# Fitting a minibinder around a glutaredoxin's loop tryptophan

The most distinctive residue of this site was a tryptophan in a loop of the target, a glutaredoxin family protein from Burkholderiaceae. A 94-residue helical minibinder cradled it between its third and fourth helices. Every structure and binding outcome here was computed, and none was measured.

Target sequence: MKRASGAPFVLYGRAWCHLCEDMRAELEPIAARHGLGVEWIDIDEDPLLEARYNERVPVLMLDGVELCQYRLDVRAVNAALDAREPRGR

Starting binder: SEEELKRELEEILEELLERARELAEEVGDEELEELARELEEAIENEDFERALEVIKEINDKLYGLVSDEVDRKFQIRAAEYRRLLRRYRRAAAR

Here is the predicted structure of the unmutated complex.
């Protein structure tokens, strides 16, 4: 099965957010090794996203499922990546 | 309205200024004290664009100087200022 186009990782963050930059930097090499994209979304550009995520950024999603917030949880990311395999490991 | 947005901008700026002053005194940092003075001047001049520049400098200065919680709370209030300033800019352009 072909993956949907676009970035399966979604990182909700905001401008001037040091934790957001840290999480993004740690995630990018992991995502790259698995051939997956990372979409950055600035919550302050959408009132609904701001209302939902204001005090929670950064929040990392994979395929719409929240994996962690504030700091990257490598165990959670790896577990989610393992569960994602279409043909086993 | 533009008048309401202006009052809200000024309220946020006063809160950010008070916080910057408290933090500068608490950690004893001269650069942060100077930035607080620059923010006060921008507020007195009703220069919301200059205030935005100074808030960014304060935000950058706080990284590594204060706890993550303090840093995050400042960022949240600064984001409120940025969002409100965008609305104010639209109202003022009419």
């Amino acid at each position: 099965m072909k993956r949907a186009s676009g970035a399966p990782f979604v990182l909700y963050g905001r401008a001037w957010c040091h934790l957001c930059e840290d999480m993004r930097a740690e995630l990018e090499p992991i995502a790259a090794r698995h051939g997956l994209g990372v979409e950055w979304i600035d919550i302050d550009e959408d009132p609904l996203l701001e209302a939902r995520y204001n005090e929670r950024v950064p929040v990392l999603m994979l395929d719409g499922v929240e994996l962690c917030q504030y700091r990257l949880d490598v165990r959670a990311v790896n577990a989610a990546l393992d569960a994602r395999e279409p043909r086993g490991r | 309205s533009e008048e309401e947005l202006k009052r809200e901008l000024e309220e946020i700026l006063e809160e950010l200024l008070e916080r910057a002053r408290e933090l500068a005194e608490e950690v004893g940092d001269e650069e942060l004290e100077e930035l607080a003075r620059e923010l006060e001047e921008a507020i007195e001049n009703e220069d919301f664009e200059r205030a935005l520049e100074v808030i960014k400098e304060i935000n950058d200065k706080l990284y590594g100087l204060v706890s993550d919680e303090v840093d995050r709370k400042f960022q949240i209030r600064a984001a409120e200022y940025r969002r409100l300033l965008r609305r104010y800019r639209r109202a003022a352009a009419r």

Each trial was compared with the reference, meaning the best design up to that point.

## The Trp16 cradle and its edges

The first trial was L52A, in helix 3, where the binder's Leu52 rested against the target's Trp16. In the L52A variant, the predicted interaction was preserved, and the reference stayed unchanged. Alanine only grazed the tryptophan, and the binder's Gln75 lost its hydrogen bond to the Trp16 backbone. Apparently neither contact was essential.

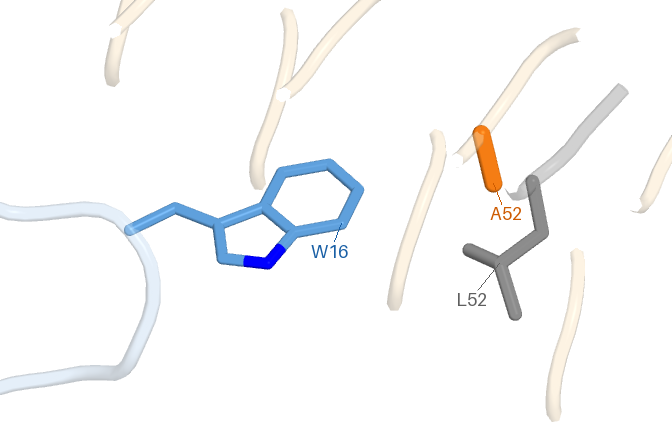
L52A beside the target's Trp16, with the old side chain gray, the new one orange and target residues blue. These views use one predicted model apiece and draw its polar contacts as dashes; some don't hold up in repeat predictions, and the text doesn't count them.

Next came K56F/D71H/Q75M. The binder's Lys56 lay against the target's Trp16, Asp71 grazed His18, and Gln75 touched Trp16 and Cys17 while bonding to the Trp16 backbone. For this variant, predicted affinity declined sharply, and it was dropped. No reliable binding arrangement emerged, so there were no new contacts to read and no way to single out a substitution.

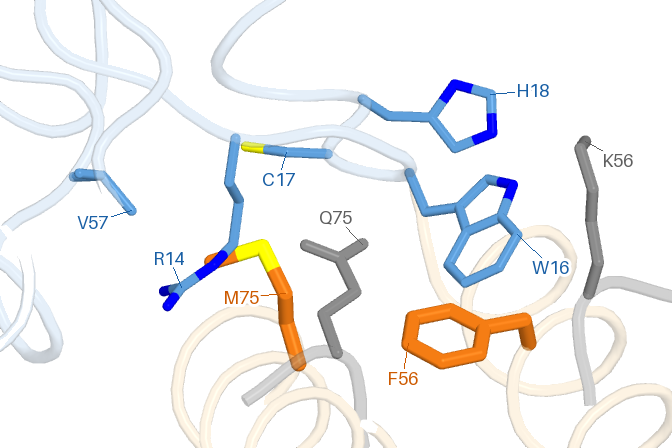
Q75M and K56F with the target's Arg14, Trp16, Cys17, His18 and Val57.

In N59L/Y63Q/I76Y, the binder gave up Asn59, which hydrogen-bonded to the target's Trp16 backbone, Tyr63, which leaned on His18, and Ile76, which met Glu55. With these substitutions, affinity was expected to decrease, so they were set aside. Leu59 and Gln63 kept the same neighbours, and Tyr76 reached the target's Asn54 as well. However, leucine's side chain cannot hydrogen-bond, and the binder's Gln75 and Ala78 also lost interactions with Trp16. A looser hold on that loop may have outweighed the added contact.

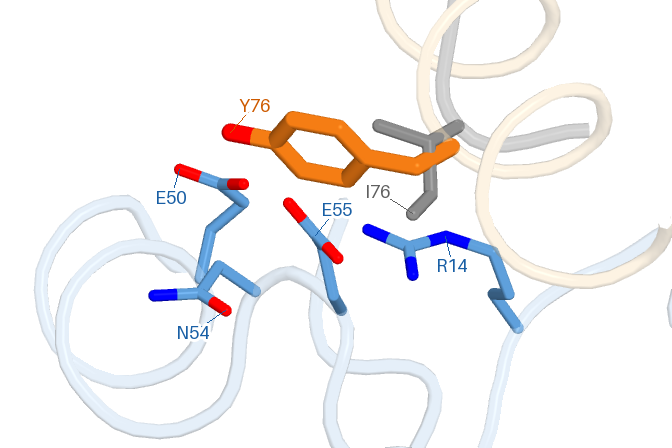
I76Y with the target's Arg14, Glu50, Asn54 and Glu55.

## The His18 side

D71E lengthened the binder's Asp71, a helix 4 residue that only brushed the target's His18. The affinity prediction was an improvement over the reference, and D71E was carried forward. Glutamate still hardly reached His18, so the contacts did not explain the gain. Its greater preference for helices may have contributed.

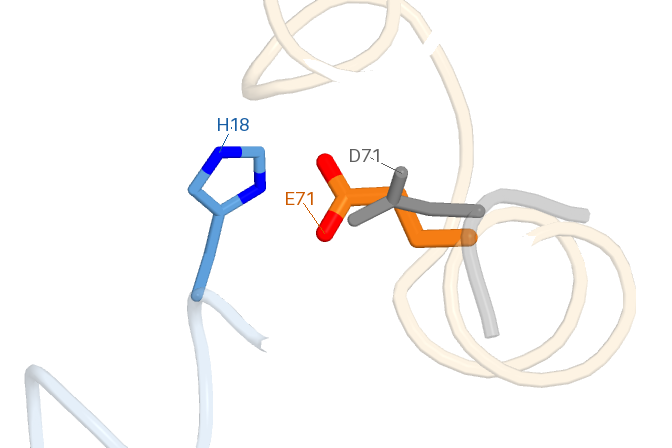
D71E near the target's His18.

L9M/I55A/E71Y revisited that position, along with the binder's Leu9, away from the interface, and Ile55, which pressed on the target's Trp16. This combination was likely an improvement in predicted binding, and it became the reference. Met9 stayed clear of the target and Ala55 scarcely touched it, but Tyr71 packed against His18 and Leu19 and hydrogen-bonded to the backbone of Trp16 and His18.

Nearby, the binder's Asp60 gained a hydrogen bond to the target's His18, and Tyr63 gained one to Asp22 plus contact with Leu19. Gln75 lost its Trp16 backbone bond, and Arg82 its packing against Ala15. A ring tipped with a hydroxyl plausibly suited this patch by covering nonpolar surface while pairing with backbone, although the tyrosine was not tested alone.

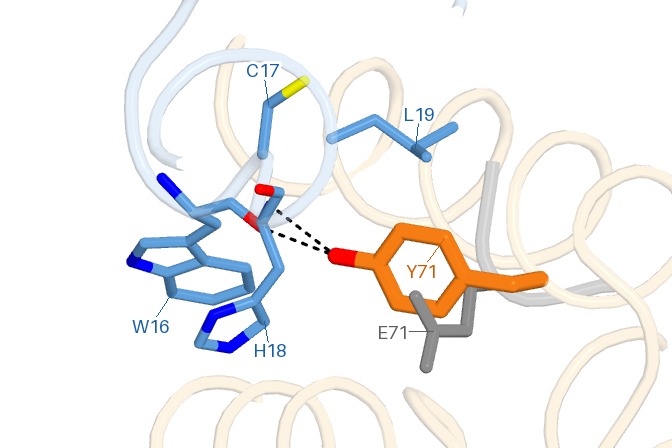
E71Y with the target's Trp16, Cys17, His18 and Leu19.

## Helix 4 along Arg14 and Cys17

In V27E/K73P/Q75M, the binder's Val27 and Lys73 had no lasting target contact, while Gln75 now lay against the target's Arg14 and Cys17 and hydrogen-bonded to Arg14. In this variant, the modelled interaction was maintained, and the reference was kept. Glu27 and Pro73 remained out of contact, and Met75 held the packing without the hydrogen bond. The binder's Arg82 also lost its salt bridge to the target's Asp44. Methionine seemed acceptable, though opposing effects could have cancelled, since proline tends to disturb helices.

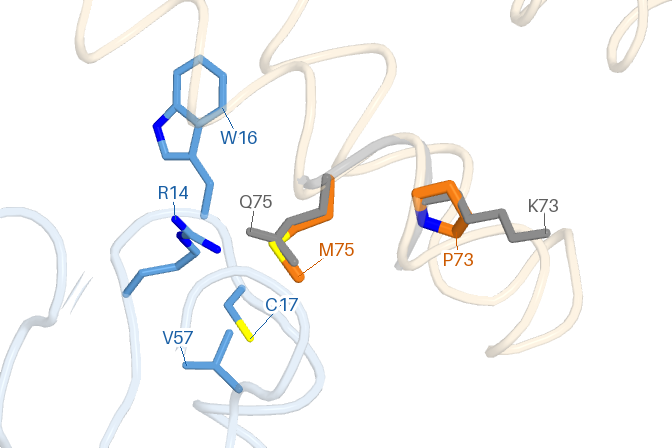
Q75M and K73P with the target's Arg14, Trp16, Cys17 and Val57.

A79W put a large ring in place of the binder's Ala79, which sat against the target's Arg14. For the A79W variant, computed affinity fell steeply, and alanine was retained. The new tryptophan touched Arg14, Trp16, Cys17 and Val57 and even bonded to the Trp16 backbone. Meanwhile, the binder's Asn59 and Tyr71 lost their bonds to that backbone, and Gln75 lost its bond to Arg14. The ring probably acted as a wedge, making contacts of its own while displacing better ones.

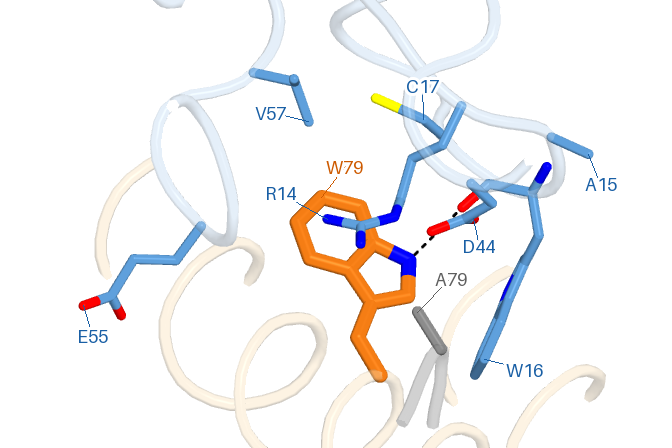
A79W among the target's Arg14, Trp16, Cys17 and Val57.

## The Asp22 and Asp44 flanks, and the scaffold behind

Y63D/Y71Q/R82G involved both flanks. The binder's Tyr63 and Tyr71 covered the target's His18 and Leu19, with Tyr63 bonding to Asp22 and Arg71, and Tyr71 to the backbone. The binder's Arg82 lay against the target's Trp16, bonded to the Ala15 backbone and formed a salt bridge with Asp44. With these substitutions, predicted affinity decreased greatly, and none was kept. The complex could not be modelled with confidence. Removing both rings and the arginine presumably left too little to hold either flank.

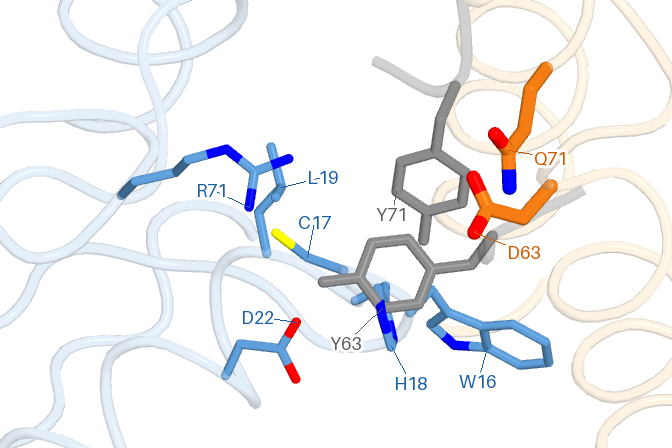
Y63D and Y71Q with the target's Trp16, His18, Leu19, Asp22 and Arg71.

N59V/R72K/R82H replaced the binder's Asn59 and Arg82, both bonded to the target's loop backbone, and Arg72, which lay across the target's Leu19 and Tyr70. The affinity forecast was a large decline from the reference, which remained in place. Lys72 kept Tyr70 and bonded to the Val57 backbone, but Val59 and His82 merely packed against Trp16. The binder's Tyr71 and Gln75 also lost hydrogen bonds to the loop. Packing alone seemed a poor replacement for this polar network.

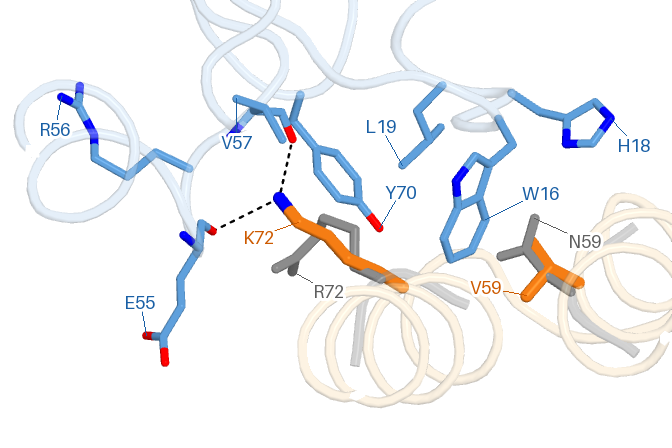
R72K and N59V with the target's Trp16, Leu19, Val57 and Tyr70.

Y63Q/Q75T/R82Q removed the binder's Tyr63 from the target's His18 and Leu19, Gln75 from Arg14 and Cys17, and Arg82 from Ala15, Trp16 and Asp44. It was likely a major setback for predicted binding and was discarded. No dependable docked structure was obtained. Shorter, neutral side chains may have weakened several anchors at once, but their separate effects were unknown.

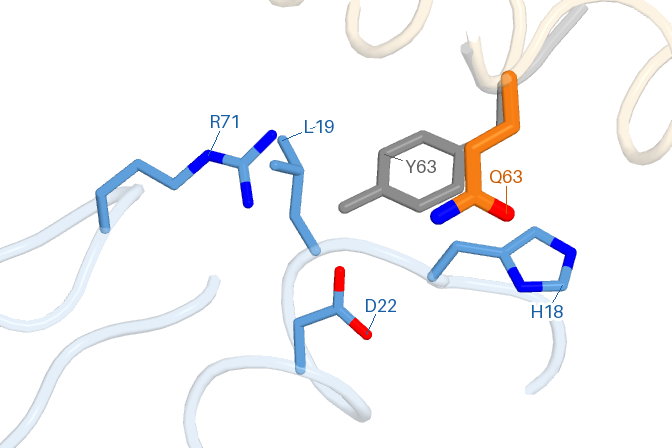
Y63Q, laid onto the earlier design's pose, with the target's His18, Leu19, Asp22 and Arg71.

L13A trimmed the binder's Leu13, in helix 1, which had no steady partner on the target. In the L13A variant, the predicted interaction was essentially unchanged, so the reference stood. Alanine made no lasting contact either. The binder's Arg86 lost a hydrogen bond to the target's Asp44 backbone, suggesting that this peripheral bond mattered little.

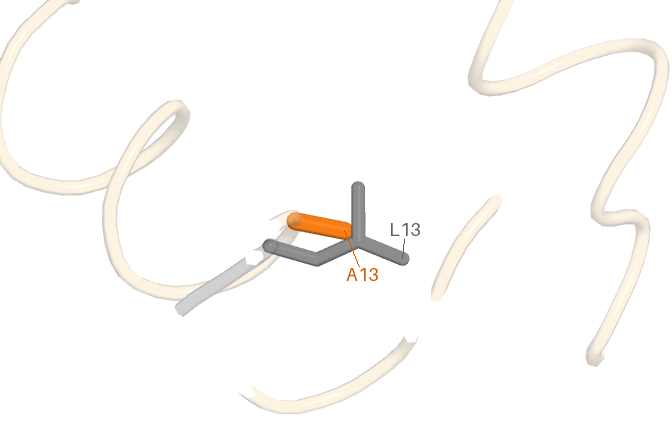
L13A, with no target residue close enough to be drawn.

N59D/R82L/R86Q altered the binder's Asn59 and Arg82 at the tryptophan loop, along with Arg86, which bonded to the target's Asp44 backbone and paired with Glu45. For this variant, modelled affinity declined, and it went no further. Asp59 hydrogen-bonded to Trp16 and Leu82 packed against it, while Gln86 lost touch with the target. The binder's Tyr71 let go of the Trp16 backbone, and Gln75 switched to it from Arg14. Losing positive charge opposite the acidic patch probably hurt, perhaps cushioned by the interactions remaining at Trp16.

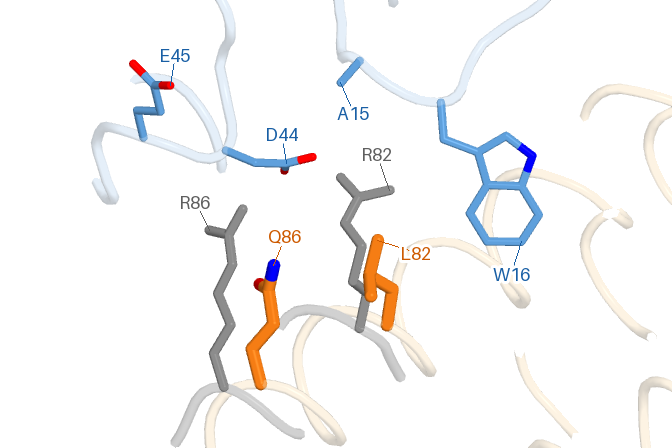
R82L and R86Q with the target's Ala15, Trp16, Asp44 and Glu45.

## Helices 3 and 4 around the tryptophan loop

R19M/Q75M/A92R combined the binder's Arg19 and Ala92, both off the interface, with Gln75, the hydrogen-bond partner of the target's Arg14. With these substitutions, affinity was expected to increase, and all were adopted into the reference. Met19 and Arg92 made no steady target contacts, while Met75 packed against Arg14 and Cys17. The binder's Ala55 and Asn59 settled against Trp16, and Arg86 lost its Asp44 backbone bond. A flexible nonpolar chain plausibly suited the cysteine and the arginine's hydrocarbon stem. Still, Q75M had brought no gain in earlier combinations, so the distant substitutions may have mattered too.

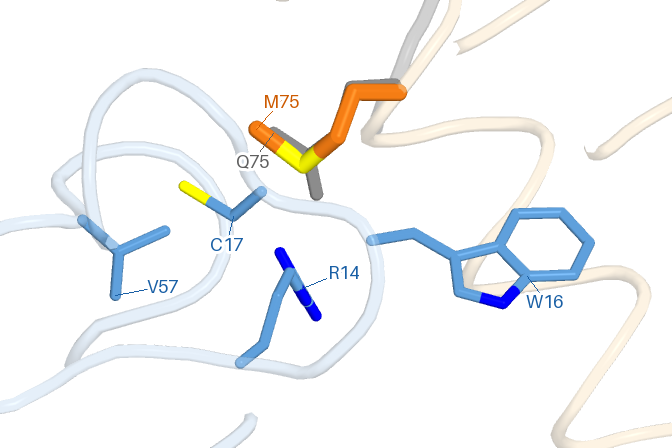
Q75M with the target's Arg14, Trp16, Cys17 and Val57.

R82Q on its own changed the binder's Arg82, which lay along the target's Ala15 and Trp16 and paired with Asp44, close to the like-charged Arg14. The affinity prediction was a steep decline from the reference, so arginine stayed. Gln82 hydrogen-bonded to Trp16 but made no salt bridge. The binder's Met75 and Ala79 moved against Trp16, while Leu52 and Ala55 left it and Tyr71 lost its bond to the Trp16 backbone. Because the salt bridge had lapsed harmlessly in V27E/K73P/Q75M, arginine probably also supplied length and packing that seated the loop.

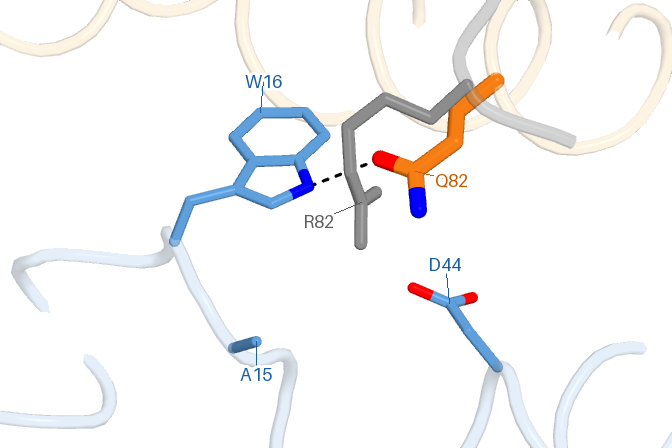
R82Q with the target's Ala15, Trp16 and Asp44.

K56P targeted the binder's Lys56, which lined the helix 3 wall beside the target's Trp16. K56P was likely a severe setback for computed binding and was not retained. Proline still touched the tryptophan, but the binder's Ala55 and Asn59 no longer packed against it. Lacking a backbone amide hydrogen, proline may have distorted this stretch of helix.

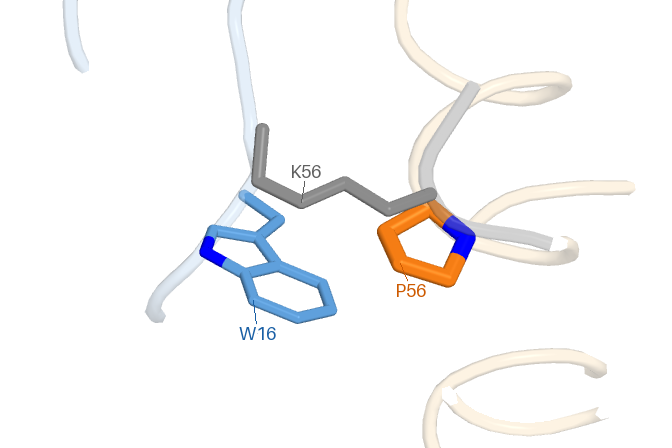
K56P beside the target's Trp16.

A55M/R72Y/R82Q changed the binder's Ala55 against the target's Trp16, Arg72 across Leu19 and Tyr70, and Arg82 between the loop and Asp44. In this variant, the predicted interaction was greatly weakened, and the reference was kept. Tyr72 added backbone hydrogen bonds to the target's Glu55, Arg56 and Val57, and the binder's Arg83 reached Asn54. Met55, however, lost contact, and Gln82 again bonded only to Trp16, with Leu52's packing and Tyr71's Trp16 bond gone. The resemblance to R82Q alone suggested that the new contacts could not compensate for the missing arginine.

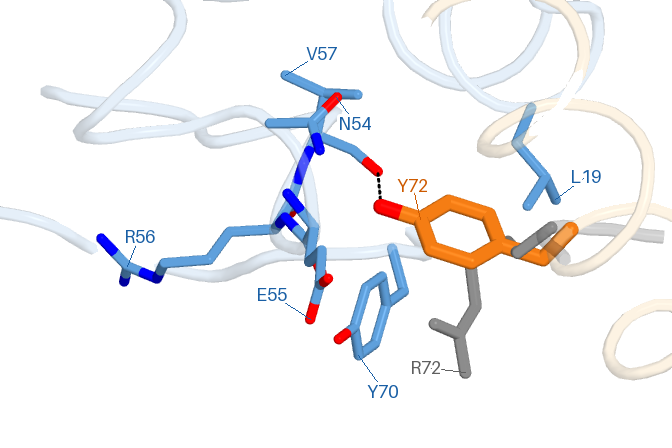
R72Y with the target's Leu19, Glu55, Arg56, Val57 and Tyr70.

## The whole interface

The best design carried L9M/R19M/I55A/D71Y/Q75M/A92R. It had a confidently modelled interface and was predicted to bind far better than the starting binder.

Final binder: SEEELKREMEEILEELLEMARELAEEVGDEELEELARELEEAIENEDFERALEVAKEINDKLYGLVSDEVYRKFMIRAAEYRRLLRRYRRARAR

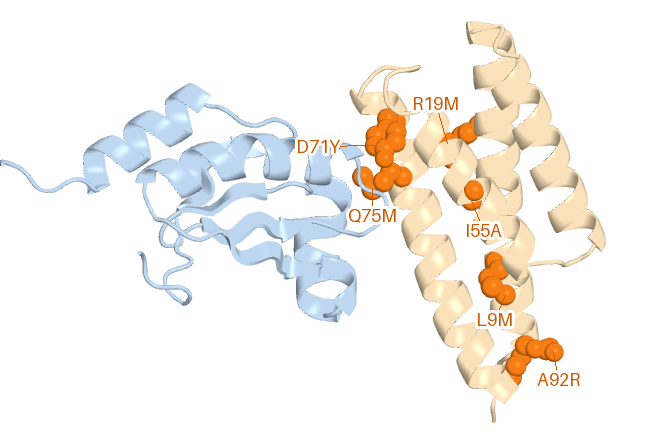
The final complex, with the target pale blue, the binder pale orange and side chains that differ from the start as orange spheres.

The predictions favored a binder that enclosed the target's Trp16 and held both flanks. The best-supported needs, from single substitutions, were a long, positive Arg82 between Trp16 and Asp44, a small residue at binder position 79, and an unbroken helix at 56. Binder positions 52 and 55 tolerated alanine.

Combined substitutions pointed more tentatively to binder tyrosines at 63 and 71 over the target's His18 and Leu19, Asn59 bonding to the loop backbone, and methionine or glutamine at 75 beside Arg14 and Cys17. The binder's Asp68 and Arg83 kept salt bridges to the target's Arg71 and its Asp44/Glu50 patch, respectively, but were never varied.

The changes to avoid were bulk at binder position 79, proline at 56 and replacement of Arg82. Extra contacts generally failed to pay off when they came at the expense of the hydrogen bonds to the target's tryptophan loop.